Interviewer: What is the target, and where does the binder sit?

Designer: It is a GIY-YIG nuclease family protein from Bacteroidota, possibly one domain of it. The binder, a nanobody, lies along one of its strands and reaches the neighboring helices and loops. Every structure and outcome here is a prediction, with no binding measurement behind it.

Interviewer: The target sequence is: MYTVYVLYSSGYDKIYIGMTSDLTERLRSHNELGKKGWTISFRPWTCIYTELFGKKPQALAREKQLKTAKGRAFIRTLLKKT

The starting nanobody is: QVQLQESGGGLVEAGGSLRLSCLGSGLSDRILSTGWFRQAPGKEREFVASISVFPGYTNYADSVKGRFTISRDNAKNTVYLQMSSLKPEDTAVYYCAGLTSRIPDVWGQGTQVTVSS

Structure prediction before any mutation:
């Protein structure tokens, strides 16, 4: 099971897009345990969106698609109240 | 605590249809996505289909694409798997699983689907 996930930092209005086989551990890394990397500077992060995949290549392709301008625009619509 | 319970399994002839349900209950209101998985005897659990709670993005395993449809009824907190054109190789225990923003993955107990020739 592979997860494409989207994090939002409300304090900084930042979006992070990632892919993992263990979402719980990855969230802890972003918010608590990680000591290096870009996401430390914008804590705390909230997971606002996920997509599940059976195969890693499909998850990686979707992650790449979401990182485009069009993908980020889609993510911004998720942040609007619905 | 969040709980998931599958229902709708049974015995059906090849070519037939069946609808599985995954009912969510409990205190968690942060399920972001729900997936269906299946496991046949002696085989590894495999992904079948998934849906995000909003806006309802779906994904399917190649082996079921065009035959199975996943959907969600938000009012009933229920995710459905409509299975059509069933084949004997679809025989398995079907599980639903939920991803949440805060706690580990939640899994149901499973429902048996048996497709006879």
């Amino acid at each position: 099971m592979y997860t494409v996930y989207v994090l939002y930092s409300s304090g900084y209005d930042k979006i992070y897009i990632g892919m993992t086989s263990d979402l719980t551990e990855r969230l802890r890394s972003h918010n608590e345990l990680g000591k290096k990397g870009w996401t430390i500077s914008f804590r705390p992060w909230t997971c606002i969106y996920t997509e599940l995949f059976g195969k890693k290549p499909q998850a990686l392709a979707r992650e790449k698609q979401l990182k485009t301008a069009k993908g980020r625009a889609f993510i911004r619509t998720l942040l609007k109240k619905t | 605590q969040v709980q998931l319970q599958e229902s709708g399994g049974g015995l059906v002839e090849a070519g037939g249809s069946l609808r599985l349900s995954c009912l969510g209950s409990g205190l968690s209101d942060r399920i972001l996505s729900t997936g269906w998985f299946r496991q046949a005897p002696g085989k590894e659990r495999e992904f079948v289909a998934s849906i995000s709670v909003f806006p309802g993005y779906t994904n399917y395993a190649d082996s079921v694409k065009g035959r199975f449809t996943i959907s969600r009824d938000n009012a009933k907190n229920t995710v459905y798997l409509q299975m059509s054109s069933l084949k004997p190789e679809d025989t398995a225990v079907y599980y639903c699983a939920g991803l949440t923003s805060r706690i580990p993955d939640v899994w149901g107990q499973g429902t048996q689907v048996t497709v006879s020739s």

Numbering runs sequentially along each chain, with no antibody scheme. What does the mutant S52L/N59S do?

Designer: In CDR2, binder S52 rests against target Y49, while N59 hydrogen-bonds to the backbone of target L52 and touches F53. The pair gives a large predicted loss. No reliable pose emerges, so crowding by leucine and a missing bond from the shorter serine are only possibilities.

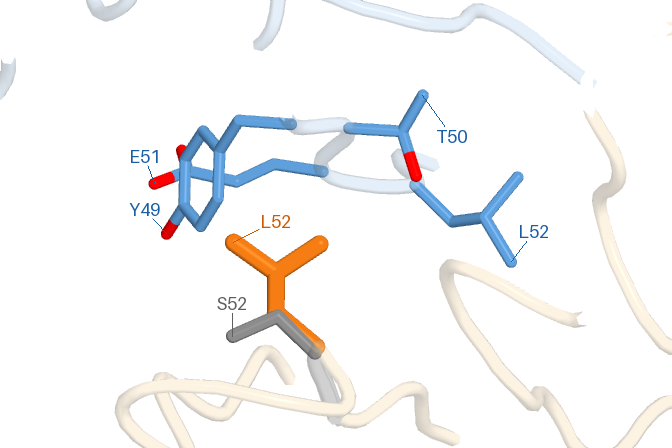
S52L is overlaid on the parent pose near target Y49, T50, E51 and L52, with the old side chain gray, the new one orange and target residues blue. In every panel, a dashed line is a polar contact in that particular model; a bond that most other predictions lack is treated as absent in the text.

Interviewer: What about S33N/N59Q?

Designer: Binder S33, in CDR1, hydrogen-bonds to both backbone and side chain of target T50, and N59 bonds to the same strand. This mutant is predicted to bind worse. N33 keeps both bonds, but Q59 merely touches target E51, and neither it nor binder S50 bonds to the target L52 backbone. That probably loosens the hold on the strand.

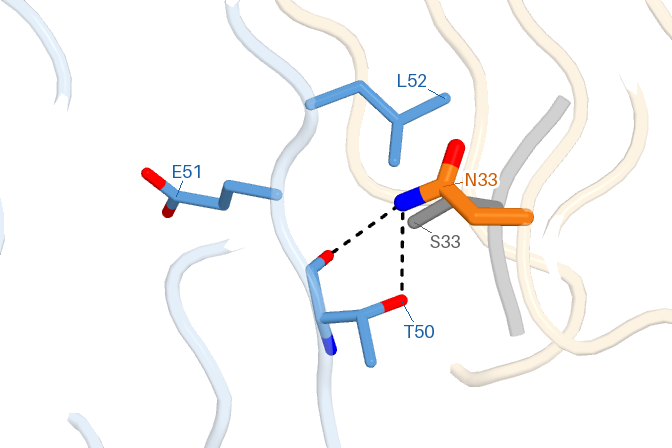
S33N is shown with target T50, E51 and L52.

Interviewer: And Y57F/S101A?

Designer: Binder Y57 lies against target E51 and R62, and S101 in CDR3 grazes target C47. The result is a predicted gain, and this becomes the parent sequence. F57 adds target F53, while A101 settles against target L23 and C47. Shedding hydroxyls may suit these nonpolar neighbors, though neither substitution can take sole credit.

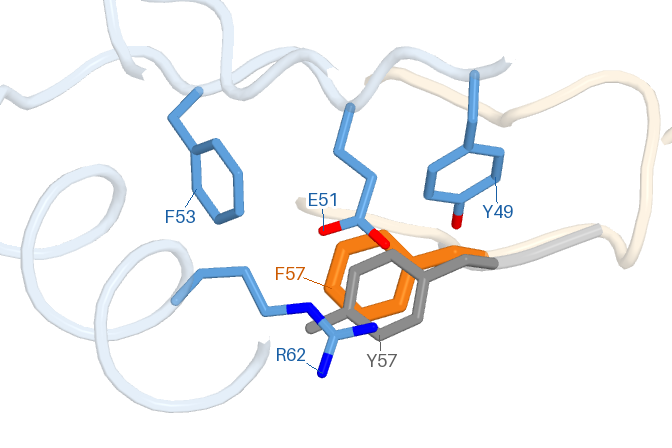
Y57F is shown with target Y49, E51, F53 and R62.

Interviewer: How does L32F fare?

Designer: Binder L32, in CDR1, nestles against target C47, I48 and T50. Phenylalanine is predicted to diminish binding sharply. It touches the same residues, so the contacts don't explain the loss; perhaps a rigid ring fits less well.

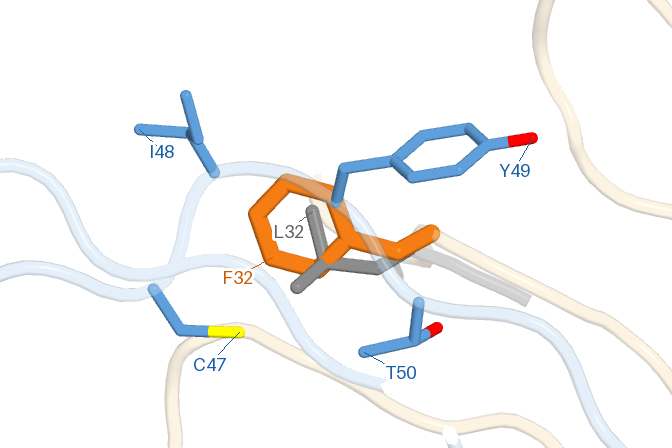
L32F is shown with target C47, I48, Y49 and T50.

Interviewer: What happens with F54L/F57D?

Designer: Binder F54 touches target L78 and K81, and F57 covers target E51, F53 and R62. The predicted loss is large. L54 only brushes K81. D57 gains a hydrogen bond to target Y49 and a salt bridge with R62, but sits near the negative E51. Repulsion and lost packing plausibly outweigh the new bonds.

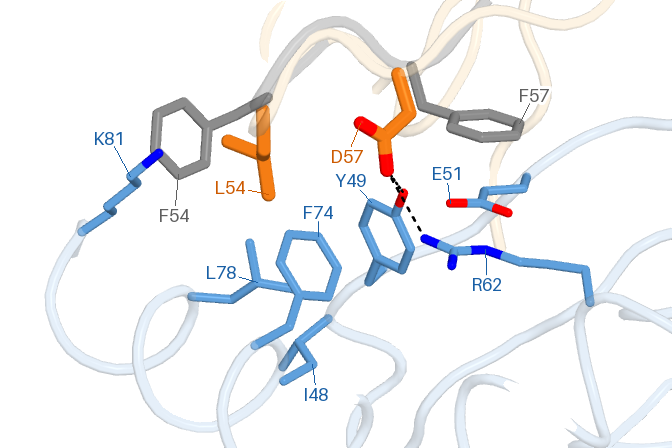
F57D and F54L are shown with target residues including Y49, E51, R62, L78 and K81.

Interviewer: And S50N/S52D?

Designer: Binder S50 bonds to the target L52 backbone, and binder S52 meets target Y49. The mutant is predicted to bind far worse. It has no dependable pose, but larger polar groups may be hard to bury against the strand.

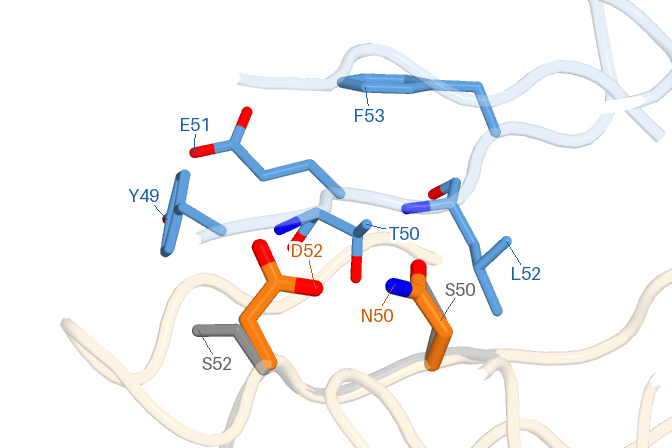
S52D and S50N are overlaid on the parent pose beside target Y49 through F53.

Interviewer: What comes of L32Y/S33N/F57G/P104Y?

Designer: Binder L32, S33 and F57 line the target strand, while P104 skims target T24. Together these bring a large predicted loss. The binder's placement is uncertain, possibly because several strand contacts change at once.

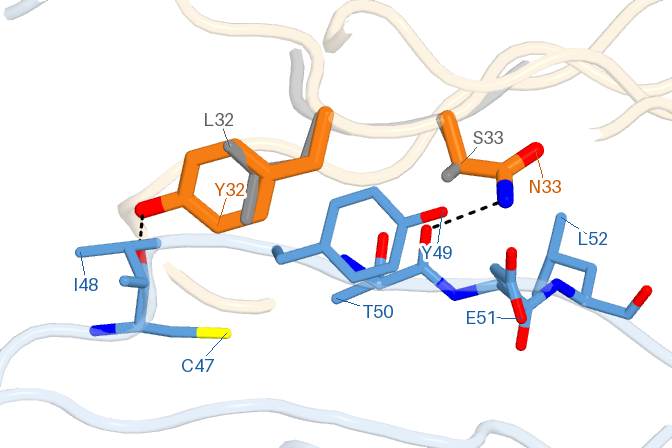
S33N and L32Y are shown with target C47 through L52.

Interviewer: What about S52H?

Designer: That replaces the binder serine beside target Y49, and is predicted to diminish binding greatly. There is no trustworthy pose to inspect, though the ring may simply need too much room.

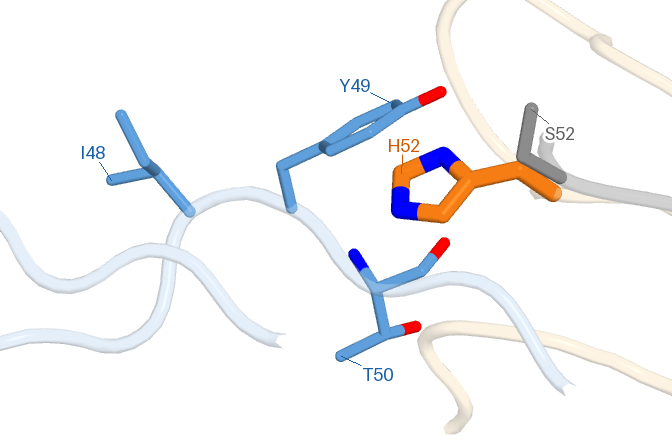
S52H is shown with target I48, Y49 and T50.

Interviewer: And S33K?

Designer: Binder S33 supplies the hydrogen bonds to target T50. With lysine, the nanobody is predicted to bind much worse. No clear arrangement emerges; a long, charged side chain probably cannot reproduce those close bonds.

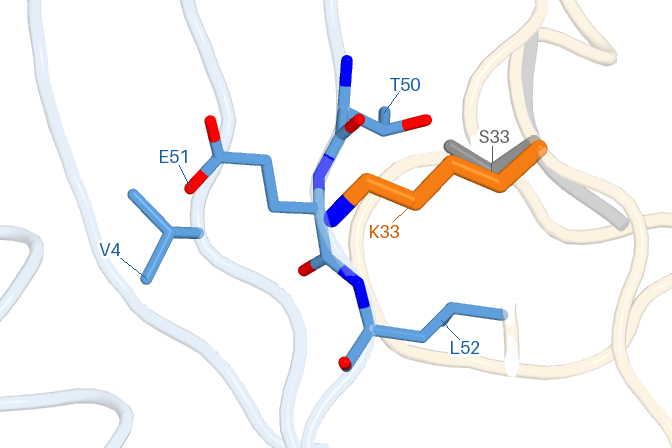
S33K is overlaid on the parent pose near target V4, T50, E51 and L52.

Interviewer: What does S52L do by itself?

Designer: Exchanging only the serine against target Y49 gives a large predicted loss, again without a reliable pose. Leucine and histidine differ chemically yet fare alike, which suggests size is the problem.

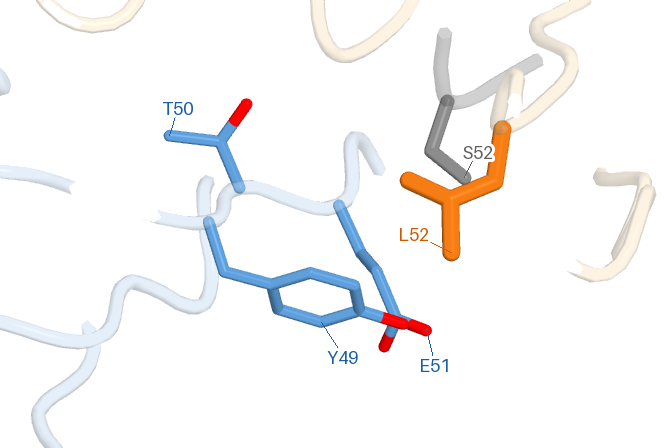
S52L is shown with target Y49, T50 and E51.

Interviewer: How about P55N/F57N/L99I/P104E?

Designer: Binder P55 touches target Y49 and F74, and F57 covers target E51, F53 and R62. Binder L99 meets target T3, L23, T50 and L52, and P104 grazes T24. The combination is predicted to bind far worse. N55 and N57 hydrogen-bond to target Y49 and E51 respectively, but the ring's packing disappears, I99 keeps only L23 and L52, and E104 has no lasting contact. Polar bonds seem a poor trade for that packing.

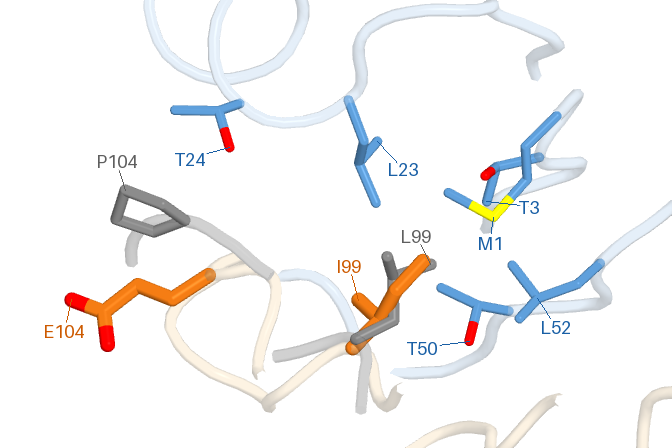
L99I and P104E are shown with target M1, T3, L23, T24, T50 and L52.

Interviewer: And T100L?

Designer: Binder T100, in CDR3, has no consistent target contact. Leucine is predicted to boost binding and joins the parent sequence. It makes no steady contact either, but the backbone of binder A101 gains a hydrogen bond to target T24. The effect may come through the loop's shape.

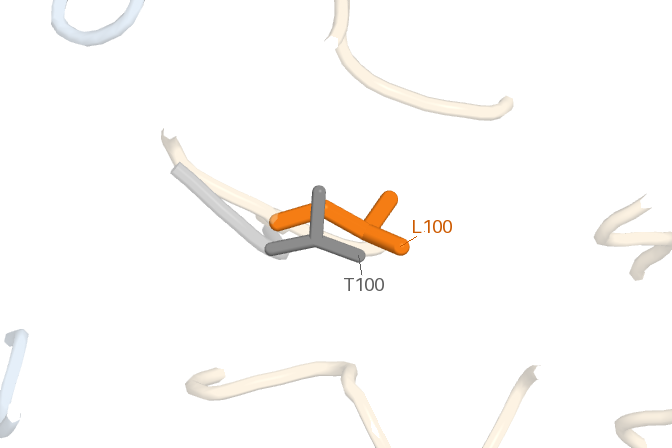
T100L is shown with no target residue near enough to draw.

Interviewer: What does F54L/I103G do?

Designer: Binder F54 leans on target L78 and K81, and the I103 backbone bonds to target T24. This is a predicted loss. L54 keeps both neighbors, but G103 only grazes T24, and binder A101 loses its T24 bond and L23 contact. Glycine may leave CDR3 too flexible.

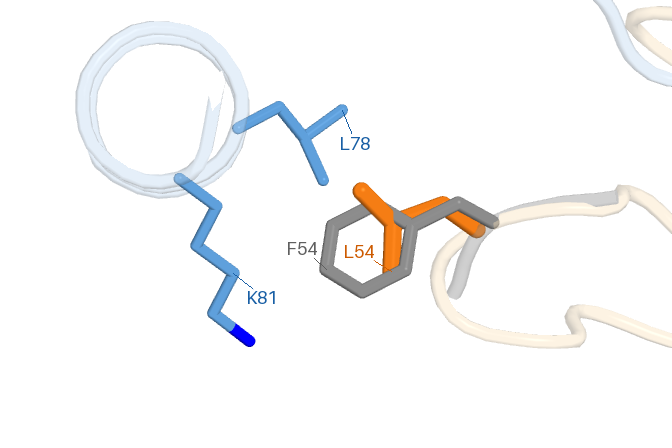
F54L is shown with target L78 and K81.

Interviewer: And F54L/P55G/L99I/D105P?

Designer: In CDR2, F54 touches target L78 and K81, and P55 touches target Y49, F74 and L78. In CDR3, L99 meets target T3, T50 and L52, and D105 brushes M1. The mutant is predicted to bind better and becomes the parent sequence. L54 now lies against target Y49 and L78, and I99 against M1 and L52, while G55 skims L78 and P105 skims M1. Glycine might let the adjacent leucine reach Y49, and proline might steady CDR3, but their contributions can't be separated.

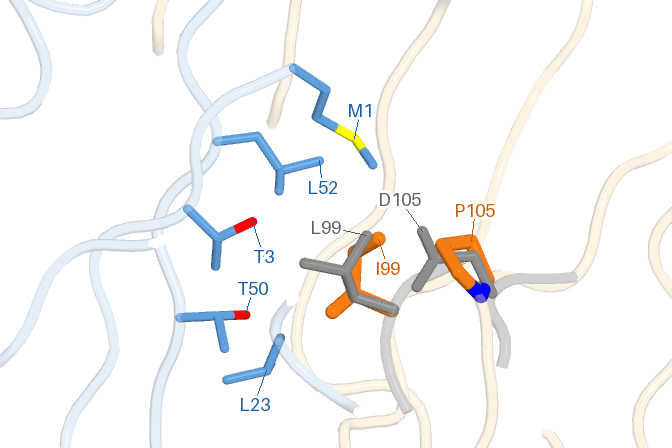
L99I and D105P are shown with target M1, T3, L23, T50 and L52.

Interviewer: What about F57Y?

Designer: Binder F57 covers target E51, F53 and R62. Predicted binding is essentially unchanged, so the parent sequence keeps phenylalanine. Tyrosine makes the same contacts, suggesting that the ring matters here and the hydroxyl hardly does.

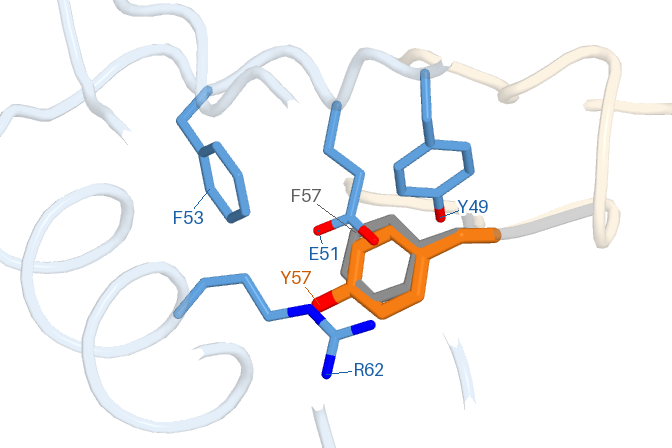
F57Y is shown with target Y49, E51, F53 and R62.

Interviewer: How does S33H/P104N fare?

Designer: Binder S33 bonds to target T50 and touches L52, while P104 lightly meets target T24. A large predicted loss follows, with no convincing pose. Bulk at binder position 33 is the likelier cause, given the lysine result, though P104N could contribute.

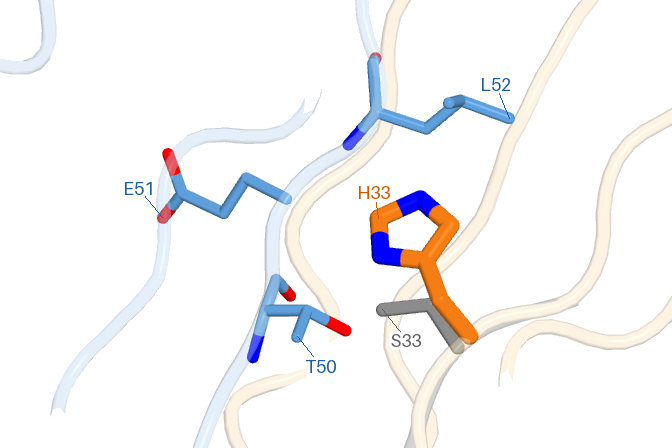
S33H is shown with target T50, E51 and L52.

Interviewer: And S50D/G55L?

Designer: Binder S50 bonds to the target L52 backbone, and G55 just reaches target L78. The pair is predicted to diminish binding strongly. D50 keeps the bond and L55 contacts target F74 and L78, but binder A101 loses its hold on target L23, T24 and C47. A buried charge or added bulk may shift the nanobody, pulling CDR3 away.

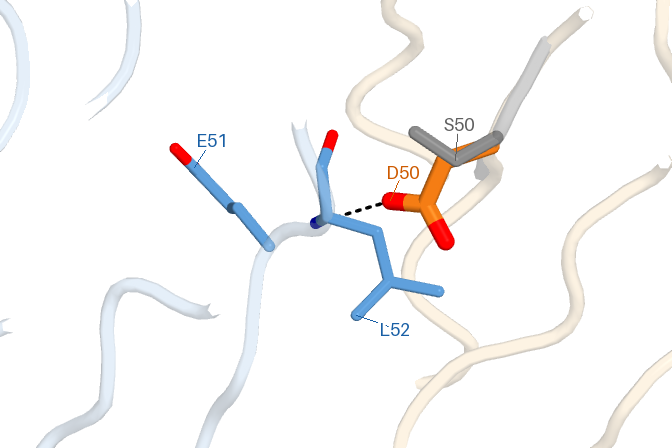
S50D is shown with target E51 and L52.

Interviewer: What happens with L54W/A101I?

Designer: Binder L54 touches target Y49 and L78, while A101 touches target L23 and C47 and bonds to T24. This mutant is predicted to bind worse. W54 trades L78 for target T82, and I101 trades L23 for target L27 and loses the T24 bond. Although binder S52 gains a bond to the target T50 backbone, the larger side chains appear to displace useful contacts.

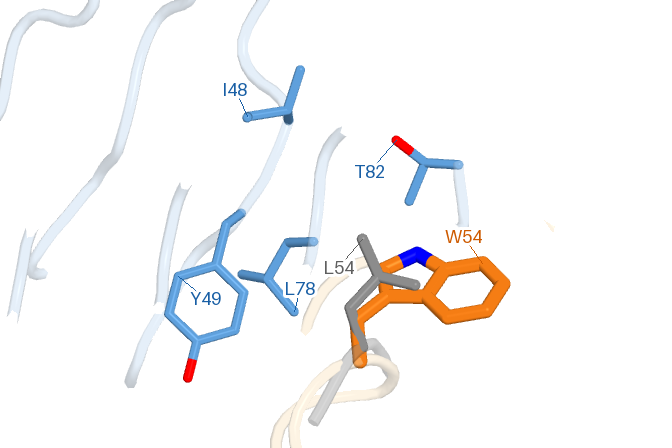
L54W is shown with target I48, Y49, L78 and T82.

Interviewer: Which design comes out best overall?

Designer: The one carrying F54L/P55G/Y57F/L99I/T100L/S101A/D105P, a large predicted gain over the start, with a confidently modelled interface. Its sequence is: QVQLQESGGGLVEAGGSLRLSCLGSGLSDRILSTGWFRQAPGKEREFVASISVLGGFTNYADSVKGRFTISRDNAKNTVYLQMSSLKPEDTAVYYCAGILARIPPVWGQGTQVTVSS

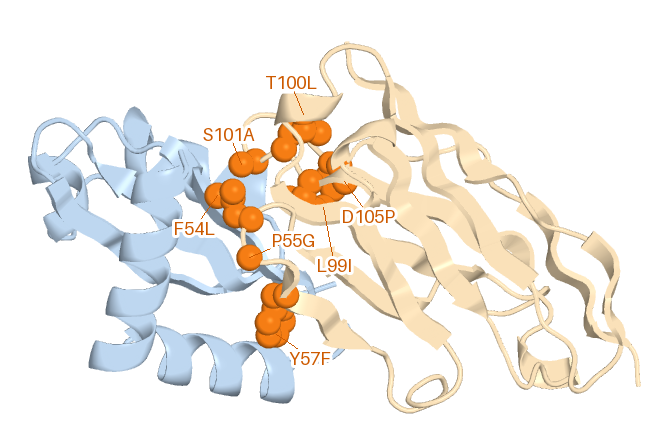
The whole final complex is shown with the target pale blue, the binder pale orange and side chains that differ from the start as orange spheres.

Interviewer: So what does this target want from a binder?

Designer: The predictions favor compact, neutral hydrogen-bonding residues along its strand: binder S33 at target T50, and binder S50 and N59 at the target L52 backbone. Binder S52 stays small beside target Y49.

Around that core they favor nonpolar packing, with leucine at binder 32, an aromatic ring at 57, and L54 and I99 in the company of G55 and P105. In CDR3, a small A101 fits against target L23 and C47, and the backbones of A101 and I103 bond to target T24, perhaps helped by L100. The framework adds F37 against target M1, F47 against target L52, F53 and G54, and a salt bridge from D62 to target K55, though no mutant probes these.

The predictions disfavor larger side chains at binder 33 and 52 and a ring at 32. On the less direct evidence of combined substitutions, they also argue against replacing S50 or N59, removing the ring at 57, enlarging A101 or putting glycine at 103.